Researcher: The binder covers a patch of an actinomycete dihydrofolate reductase where helices and loops form a largely hydrophobic surface edged with charges.

The target is: MTEIGLVWAEARGGVIGSDGGMPWHVPEDLAHFRAVTGSSDVVMGRRTWESLPPRFRPLPGRRNIVVTGTDTWSAEGAERATSFDDALSRAESDTVWVIGGGRLYADAIHRADVVELTRLDVAVEGDTFAPSIEGWRRDAVDPAEEWHTSRTGIRYRFETYRRRED

The starting minibinder is: HELTKEEIKEKAAKLLEMFVDELEKTGDYDKAYKKIQNTKPFKENKKVRNLFGMMLFLFFLYYKEAKVKQ

Structure prediction before any mutation:
């Protein structure tokens, strides 16, 4: 059975984006996303896929599953899925990672086994917010105390959440 | 006049091209980023800046063996 993971970074108040973009720069988190997802299959919304300029597509190195209700949508290097359930049926890696955007996180959180969350100690204005993980257990935090400080000055930490065992 | 969504995307894409070109020449992430920070589109337009951030995120997520020290 495939493990379902969500990975995101959020500022104070749960902000994960603004105007289709990321209103911060934390190079250490870019490396973290890459490390977390490895060569696993990734699932994303159409807007996330289309944010990268065409000349940098297709996105090589792993299977890209793009969730869209638009029947006629296709793209080189992507597999279309009609829903998150359809995306899961297409996944072949041991863990599949949801990488955004906000609507997809909101849908996927109900099925997720693990959340890899980067908490950014910064206040920014945004229009896209993380789903609730109320009731989830924090299994790990890095660093164990306090915060890392990015070379850009933003304090951050990596947190791993899993559902409570009942 | 305000930039359209397409103009914002085009400007952010040009920043990504500039970043990647500098990264490949120097092998230095921070130097490449500083070059982007010094451009007028990056300084003057929050939407361009934010979209470039998403583009950079996706670029690094998919490209193995970036020749830049983290």
């Amino acid at each position: 059975m495939t493990e379902i993971g969500l990975v995101w970074a959020e500022a104070r108040g749960g902000v994960i984006g603004s105007d289709g973009g990321m209103p911060w720069h934390v190079p250490e988190d870019l490396a973290h996303f890459r490390a977390v997802t490895g060569s696993s299959d990734v699932v994303m919304g159409r807007r996330t896929w289309e944010s990268l300029p065409p000349r940098f597509r297709p996105l090589p190195g792993r299977r890209n599953i793009v969730v869209t209700g638009t029947d006629t949508w296709s793209a080189e290097g992507a597999e279309r899925a009609t829903s998150f359930d359809d995306a899961l049926s297409r996944a072949e890696s041991d863990t599949v990672w949801v990488i955004g955007g906000g609507r997809l996180y909101a849908d996927a959180i109900h099925r997720a086994d693990v959340v890899e969350l980067t908490r950014l100690d910064v206040a920014v204005e945004g229009d896209t917010f993380a789903p609730s993980i109320e009731g989830w257990r924090r299994d790990a935090v890095d660093p164990a105390e306090e915060w890392h400080t990015s070379r850009t000055g933003i304090r951050y930490r990596f947190e791993t959440y899993r559902r409570r065992e009942d | 006049h305000e930039l359209t969504k397409e103009e914002i995307k085009e400007k952010a894409a040009k920043l990504l091209e500039m970043f990647v070109d500098e990264l490949e020449k120097t092998g230095d992430y921070d130097k490449a980023y500083k070059k982007i920070q010094n451009t007028k589109p990056f300084k003057e337009n929050k939407k361009v800046r934010n979209l470039f951030g998403m583009m950079l995120f996706l670029f690094f997520l998919y490209y193995k063996e970036a020749k830049v020290k983290q």

Modeller: Every structure and verdict here comes from computation, not measurement. Each variant is compared with the parent, the best design so far. Substitutions are in the binder, and the residues they touch are the target's.

Researcher: Binder Tyr29 hydrogen-bonds to target His25 and touches Pro27 and Leu30, while binder Gly53 grazes Met22. Is Y29F/G53R going to bind worse?

Modeller: No, it is predicted to bind better, and becomes the parent. Phe29 still touches His25, without the hydrogen bond, and Arg53 lies against target Met22 and Trp24. The long side chain may supply packing that glycine cannot, though neither substitution is tested alone.

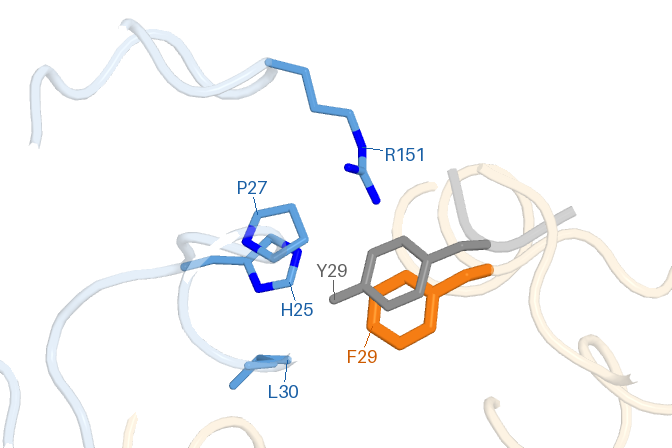
Y29F beside target His25, Pro27 and Leu30, with the old side chain gray, the new one orange and target residues blue. Throughout, dashed lines are the polar contacts of just the one model drawn; the discussion ignores those that don't recur across predictions.

Researcher: Binder Arg53 meets Met22 and Trp24, and binder Met55 meets Ser51 and Pro53. What does R53L/M55V do to affinity?

Modeller: It lowers predicted affinity. Leu53 shifts to Trp24 and His25, Val55 trades Pro53 for Leu52, and binder Tyr62 loses its hydrogen bond to Asn64. The shorter side chains may change how the binder's fourth helix sits.

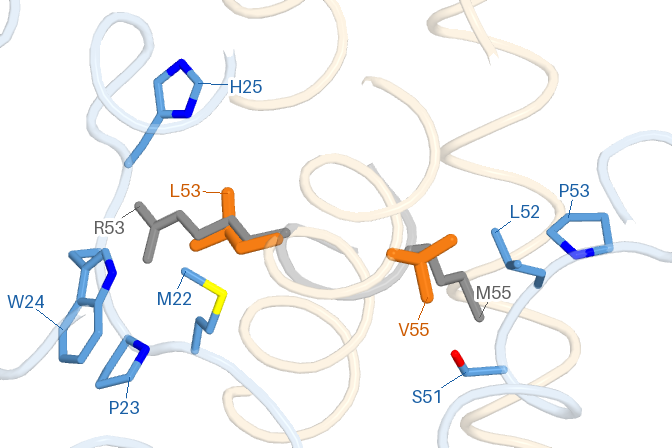
R53L/M55V with target Met22, Trp24, His25 and Ser51 to Pro53.

Researcher: In that helix, Leu58 touches target Thr48 and Leu52, while Phe60 touches Leu30, Ala31 and Arg34. Would L58F/F60M compromise the hold?

Modeller: Yes, the modelled hold weakens. Phe58 adds Phe33, but Met60 keeps only Leu30, and binder Leu61 loses its backbone hydrogen bond to Arg62. Losing the ring at 60 may outweigh gaining one at 58.

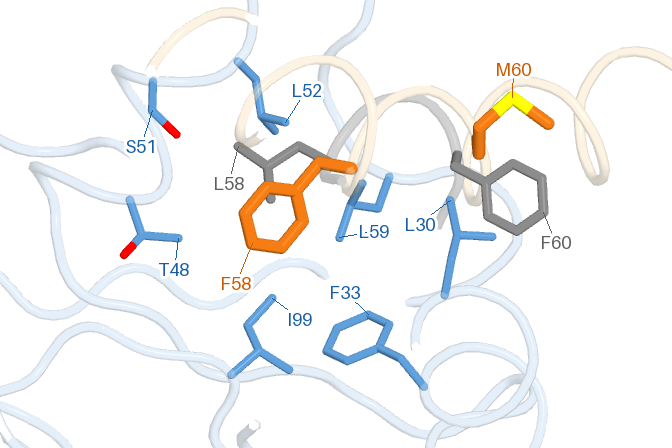
L58F/F60M with target Leu30, Phe33, Thr48 and Leu52.

Researcher: Binder Val20 touches Phe56, and binder Phe57 sits among Met22, Leu30 and Phe33. Will V20A/F57Y bind worse?

Modeller: No, better in the prediction, so both carry forward. Ala20 still reaches Phe56, and Tyr57 keeps the ring's contacts while hydrogen-bonding to target Asp29. A hydroxyl plausibly suits this carboxylate among hydrophobic neighbours, although binder Asp21 also gains a salt bridge to Arg55.

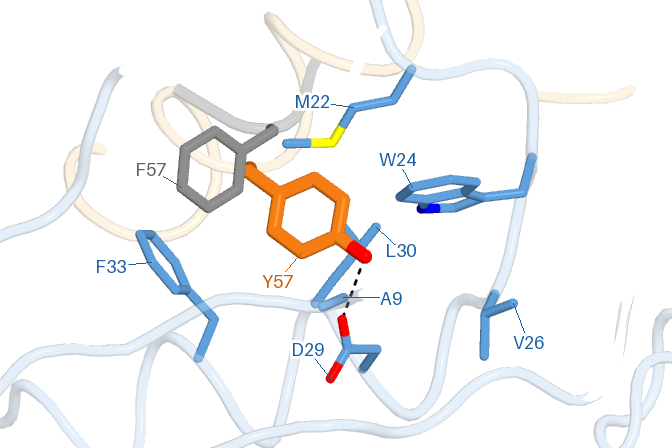
F57Y with target Met22, Asp29, Leu30 and Phe33.

Researcher: Binder Phe29 now touches His25, Pro27 and Leu30, while Glu65 and Lys69, in the binder's tail, have no lasting partners. Tell me what F29Y/E65D/K69L does to affinity.

Modeller: It raises computed affinity, making this the parent. Tyr29 regains the His25 hydrogen bond, Asp65 brushes Arg34, and Leu69 settles against Leu30 and Ala31. Binder Tyr57 also bonds to Trp24. Leucine may anchor the tail on a nonpolar patch, but its share cannot be separated.

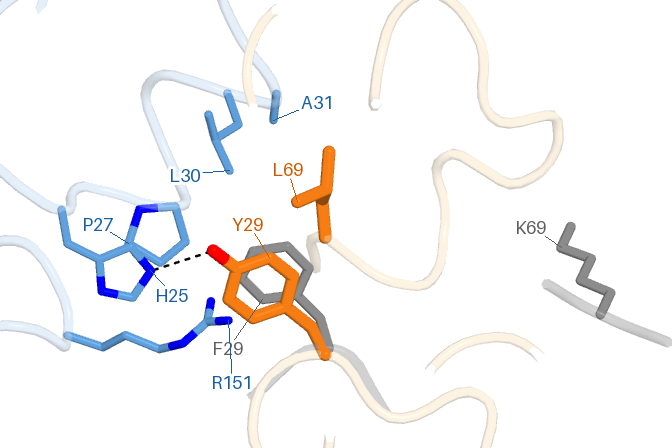
F29Y/K69L with target His25, Pro27, Leu30 and Ala31.

Researcher: Binder Ala13 rests on Pro53, and binder Ala66 on Arg34. Would A13L/A66G loosen the hold?

Modeller: Unlikely; the predicted hold is about the same, and the parent stays. Leu13 still meets Pro53, while Gly66 only skims Arg34. The extra bulk at 13 finds no additional partner, which may be why little changes.

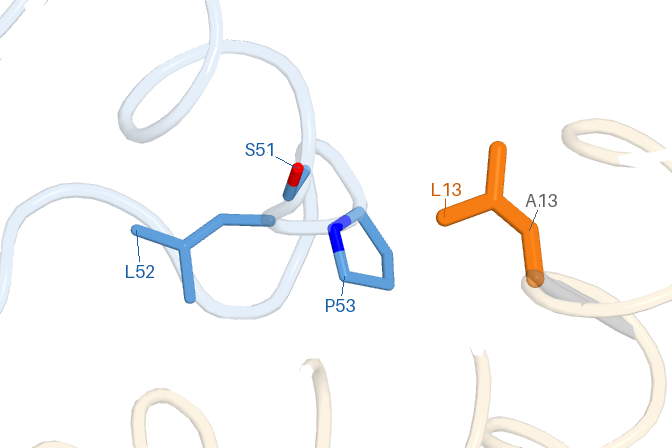
A13L with target Ser51, Leu52 and Pro53.

Researcher: Binder Arg53 now leans on His25, and binder Leu69 on Leu30 and Ala31. Is R53D/L69K going to bind worse?

Modeller: Yes, it is predicted to. Asp53 hardly reaches Met22, Trp24 and His25, and Lys69 leaves its patch for a glancing contact with Arg151. Aspartate is probably too short, and lysine too polar, to replace the lost packing.

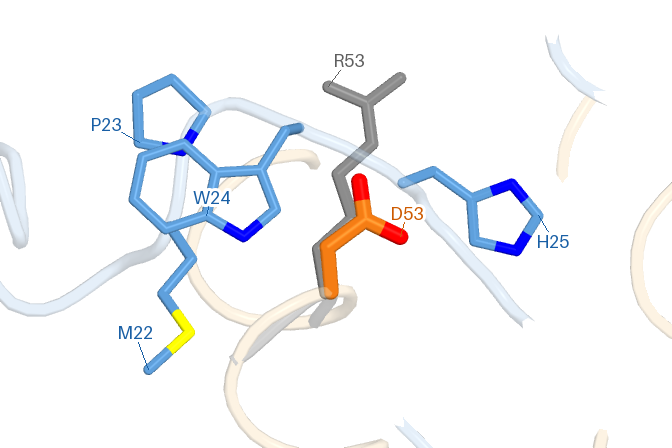
R53D with target Met22, Trp24 and His25.

Researcher: Binder Ala13 and Leu16 both touch Pro53, the latter also Phe56. What does A13E/L16F do to affinity?

Modeller: Predicted affinity falls. Both keep their partners, but farther away binder Leu61 loses Arg34 and Leu59, and binder Tyr62 loses Phe56. The local contacts don't explain the result.

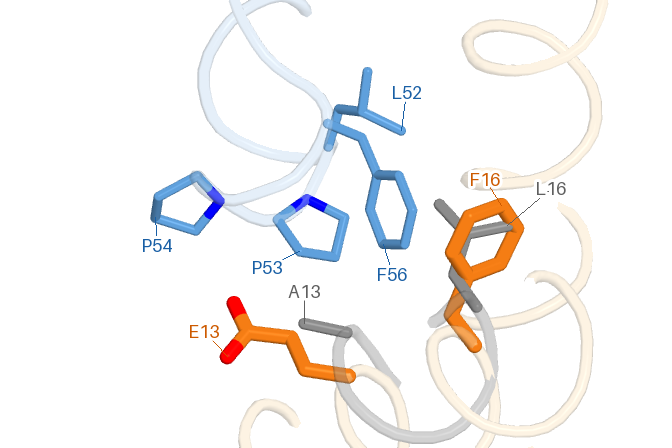
A13E/L16F with target Pro53 and Phe56.

Researcher: Binder Tyr29 bonds to His25, binder Asn50 lies along Gly21 to Pro23, and binder Phe60 touches Leu30 while its backbone bonds to Arg34. Would Y29R/N50Y/F60R compromise the hold?

Modeller: Yes, a weaker hold is expected. Tyr50 keeps a backbone bond to Met22 and adds Ser18, but Arg29 has no stable partner, and Arg60 sits near target Arg34, where like charges probably repel. Binder Tyr57 also loses its hydrogen bonds.

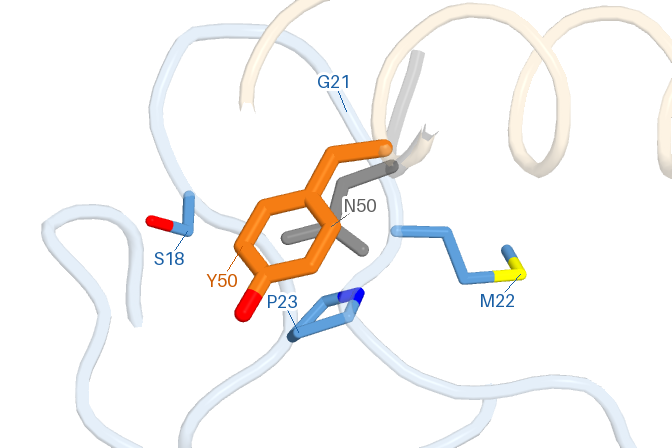
N50Y with target Ser18, Gly21, Met22 and Pro23.

Researcher: Binder Met54 covers Gly21 and Met22, binder Leu58 covers Thr48 and Leu52, and binder Lys64 bonds through its backbone to Arg34. Will M54R/L58P/K64P bind worse?

Modeller: No, about equally in the model, so the parent stands. Arg54 hydrogen-bonds to Thr48 and the Gly20 backbone, Pro58 touches Leu52 and Leu59, and Pro64 keeps the Arg34 bond. The added bonds may offset repulsion from nearby target Arg47 and the strain of a helical proline.

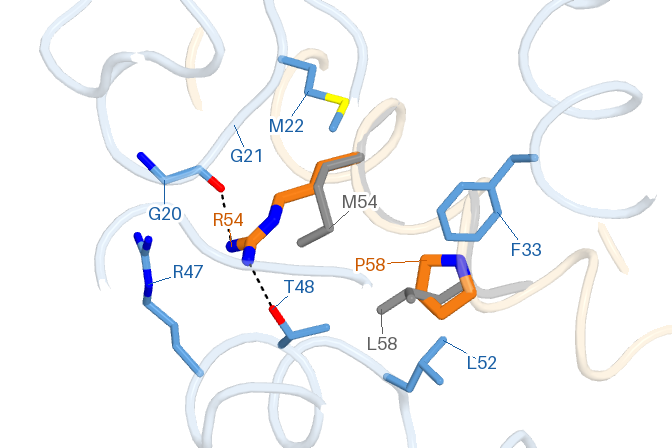
M54R/L58P with target Gly20, Arg47, Thr48 and Leu52.

Researcher: Binder Leu61 nestles among Phe33, Arg34 and Leu59, its backbone bonded to Arg62. The backbone of binder Tyr63 bonds to Arg34. Tell me what L61Y/Y63Q does to affinity.

Modeller: It lowers predicted affinity sharply. Gln63 keeps its bond, but Tyr61 swaps Arg34 and Leu59 for Thr37 and Val42 and loses the Arg62 bond. Binder Tyr62 changes partners too, suggesting that the ring at 61 is too large for leucine's place.

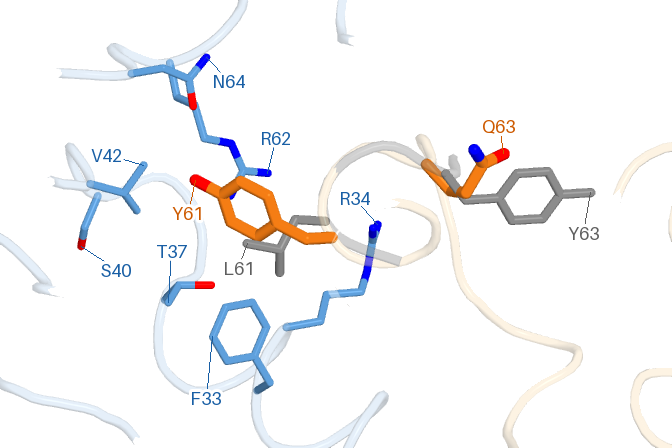
L61Y/Y63Q with target Phe33, Arg34, Thr37, Val42 and Arg62.

Researcher: Binder Lys47 touches Asp19, and binder Leu58 touches Thr48 and Leu52. Would K47G/L58R weaken the hold?

Modeller: Unlikely; the computed hold stays similar, and neither is kept. Gly47 gives up Asp19, while Arg58 retains leucine's partners and hydrogen-bonds to the Ile99 backbone. Arginine's hydrocarbon stem probably stands in for leucine.

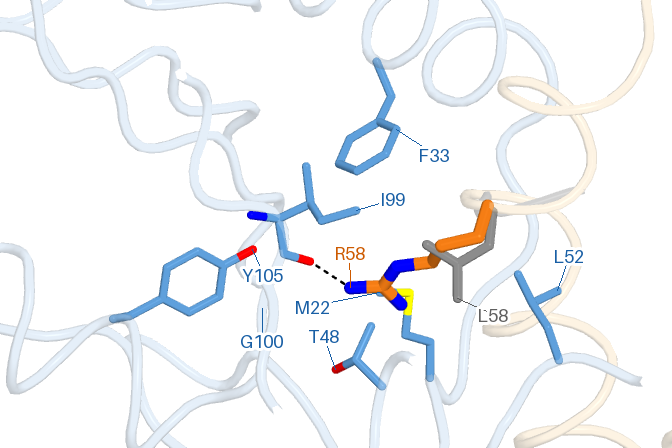
L58R with target Thr48, Leu52 and Ile99.

Researcher: Binder Leu51 grazes Gly20 and Gly21, binder Met54 covers Gly21 and Met22, and binder Tyr63 has its backbone bond to Arg34. Is L51Q/M54T/Y63G going to bind worse?

Modeller: Yes, by prediction. Gln51 remains peripheral, Thr54 bonds to the Met22 backbone but leaves Gly21, and Gly63 keeps its bond. Binder Lys9 and Tyr57 lose their bonds to Glu50 and Trp24, respectively. Reduced packing at 54 or a floppier tail could be responsible.

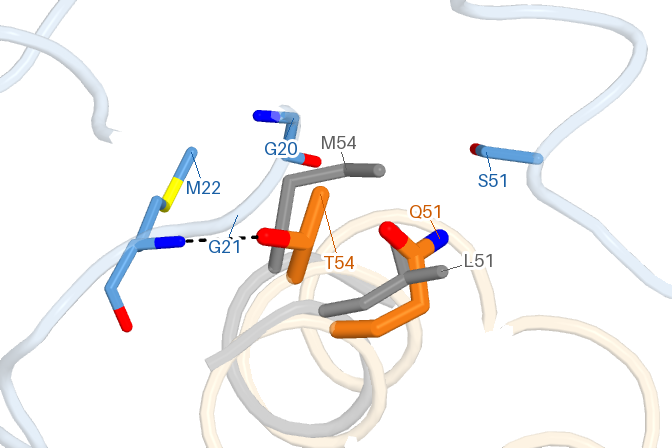
L51Q/M54T with target Gly20, Gly21, Met22 and Ser51.

Researcher: With binder Ala13 on Pro53 and binder Leu51 just reaching Gly20 and Gly21, what does A13L/L51F do to affinity?

Modeller: It leaves predicted affinity essentially unchanged, and the parent stays. Leu13 keeps Pro53, and Phe51 lies against Gly20 and target Ser51. Those contacts may be too peripheral to matter.

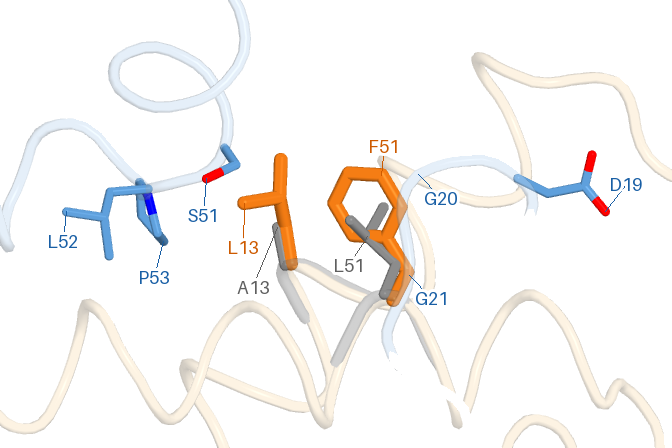
A13L/L51F with target Gly20, Ser51 and Pro53.

Researcher: Binder Lys9 bonds to the Glu50 backbone. Binder Tyr29 and Tyr33 both touch His25, the former with a hydrogen bond. Would K9R/Y29F/Y33F compromise the hold?

Modeller: Unlikely; the modelled hold is much the same, so the parent remains. Arg9 scarcely reaches Glu50 and the His25 bond disappears, yet both rings keep their neighbours. Packing seems to matter more here than the hydroxyls.

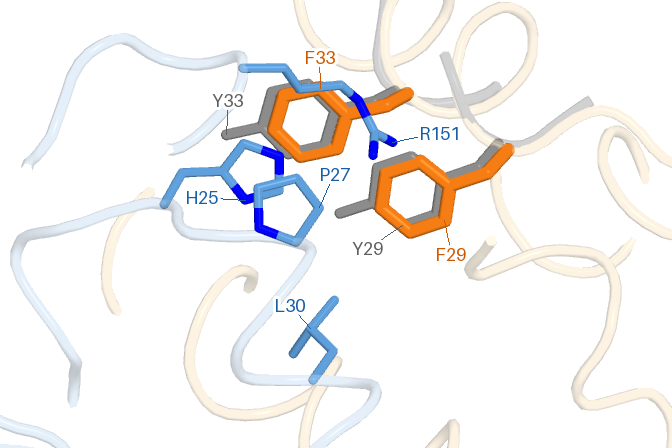
Y29F/Y33F with target His25, Pro27 and Leu30.

Researcher: Binder Arg53 touches His25, and binder Leu61 touches Phe33, Arg34 and Leu59. Will R53I/L61Y bind worse?

Modeller: Yes, weaker binding is predicted. Ile53 meets Met22 and His25. Tyr61 keeps the backbone bond to Arg62, but again moves toward Thr37 and Val42, while binder Tyr62 leaves Phe56 and Pro60. That recurring shift points to crowding at 61, without clearing Ile53.

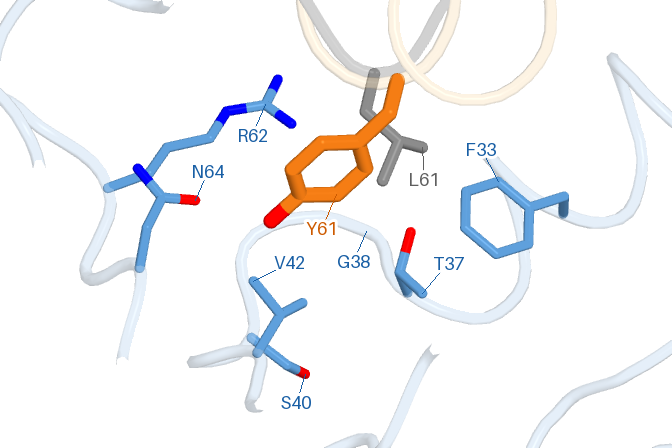
L61Y with target Phe33, Thr37, Val42 and Arg62.

Researcher: Binder Asp30 forms a salt bridge with Arg151, binder Leu51 skims Gly20 and Gly21, and binder Leu58 meets Thr48 and Leu52. What does D30M/L51F/L58F do to affinity?

Modeller: Computed affinity hardly moves, and none is kept. Met30 rests against Arg151, Phe51 against Gly20 and Ser51, and Phe58 adds Phe33 and Ile99. Added packing may balance the lost salt bridge. A ring evidently can fit at 58, casting suspicion on F60M in the earlier pair.

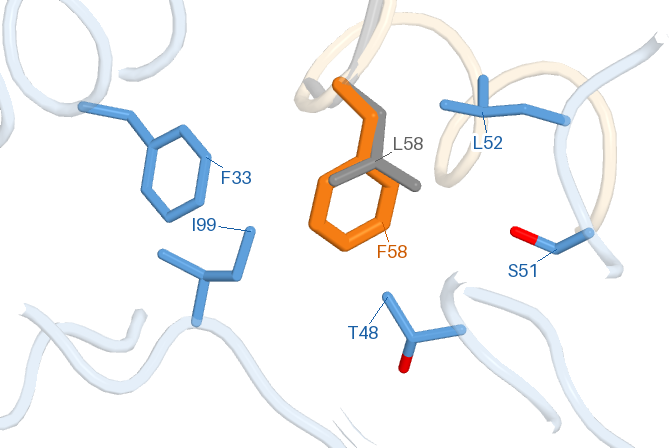
L58F with target Phe33, Thr48, Leu52 and Ile99.

Researcher: Binder Tyr57 hydrogen-bonds to Trp24 and Asp29, and binder Leu69 covers Leu30 and Ala31. Would Y57F/L69K compromise the hold?

Modeller: Yes, the predicted hold is far weaker. Phe57 still touches Met22, Leu30 and Phe33 but cannot make those bonds, and Lys69 finds no lasting partner. The drop exceeds that of R53D/L69K, suggesting that the hydroxyl matters in its own right.

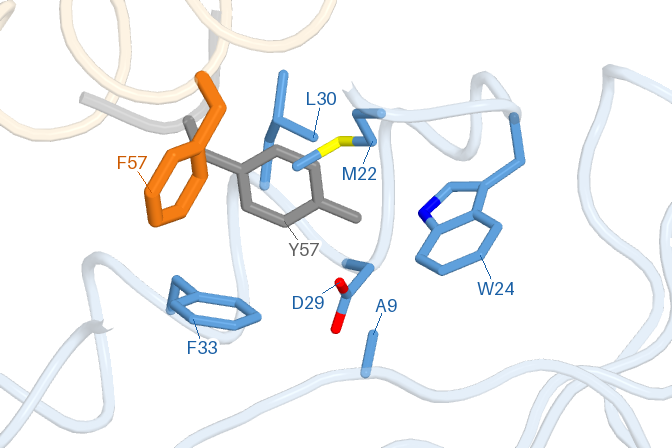
Y57F with target Trp24, Asp29, Leu30 and Phe33.

Researcher: Which design comes out best overall?

Modeller: The parent established by F29Y/E65D/K69L, which is predicted to bind far better than the start. Its net substitutions are V20A/G53R/F57Y/E65D/K69L.

Its sequence is: HELTKEEIKEKAAKLLEMFADELEKTGDYDKAYKKIQNTKPFKENKKVRNLFRMMLYLFFLYYKDAKVLQ

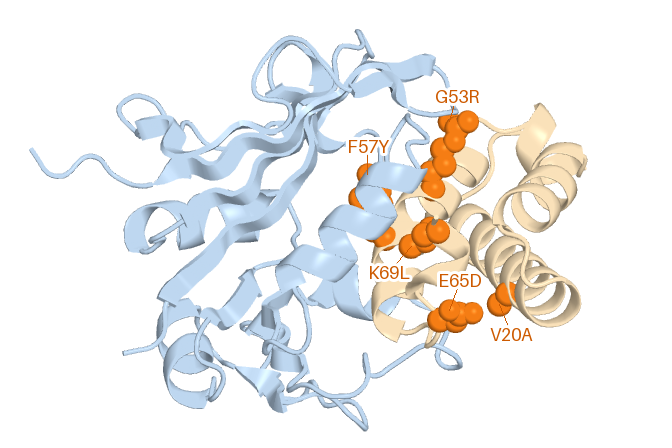
The final complex, with the target pale blue, the binder pale orange and side chains that differ from the start as orange spheres.

Researcher: What does this target want from a binder?

Modeller: The substitutions come in groups, so each preference is an inference. The predictions favor an interface carried by the binder's fourth helix. Tyrosine at 57 sets its ring among target Met22, Leu30 and Phe33 and offers its hydroxyl to Trp24 and Asp29. Leucine at 61 fits beside target Phe33, while arginine at 53 and a long side chain at 54 follow the target loop from Gly21 to His25. Around these, the predictions favor aromatic rings at binder positions 29, 33 and 60, and leucine at 69 against target Leu30 and Ala31.

Binder position 58 tolerates varied chemistry, and extra hydrophobic bulk at 13 and 51 brings no computed gain. The predictions argue against tyrosine at 61, losing the hydroxyl at 57, shorter side chains at 53, lysine at 69, and a positive charge at 60 next to target Arg34.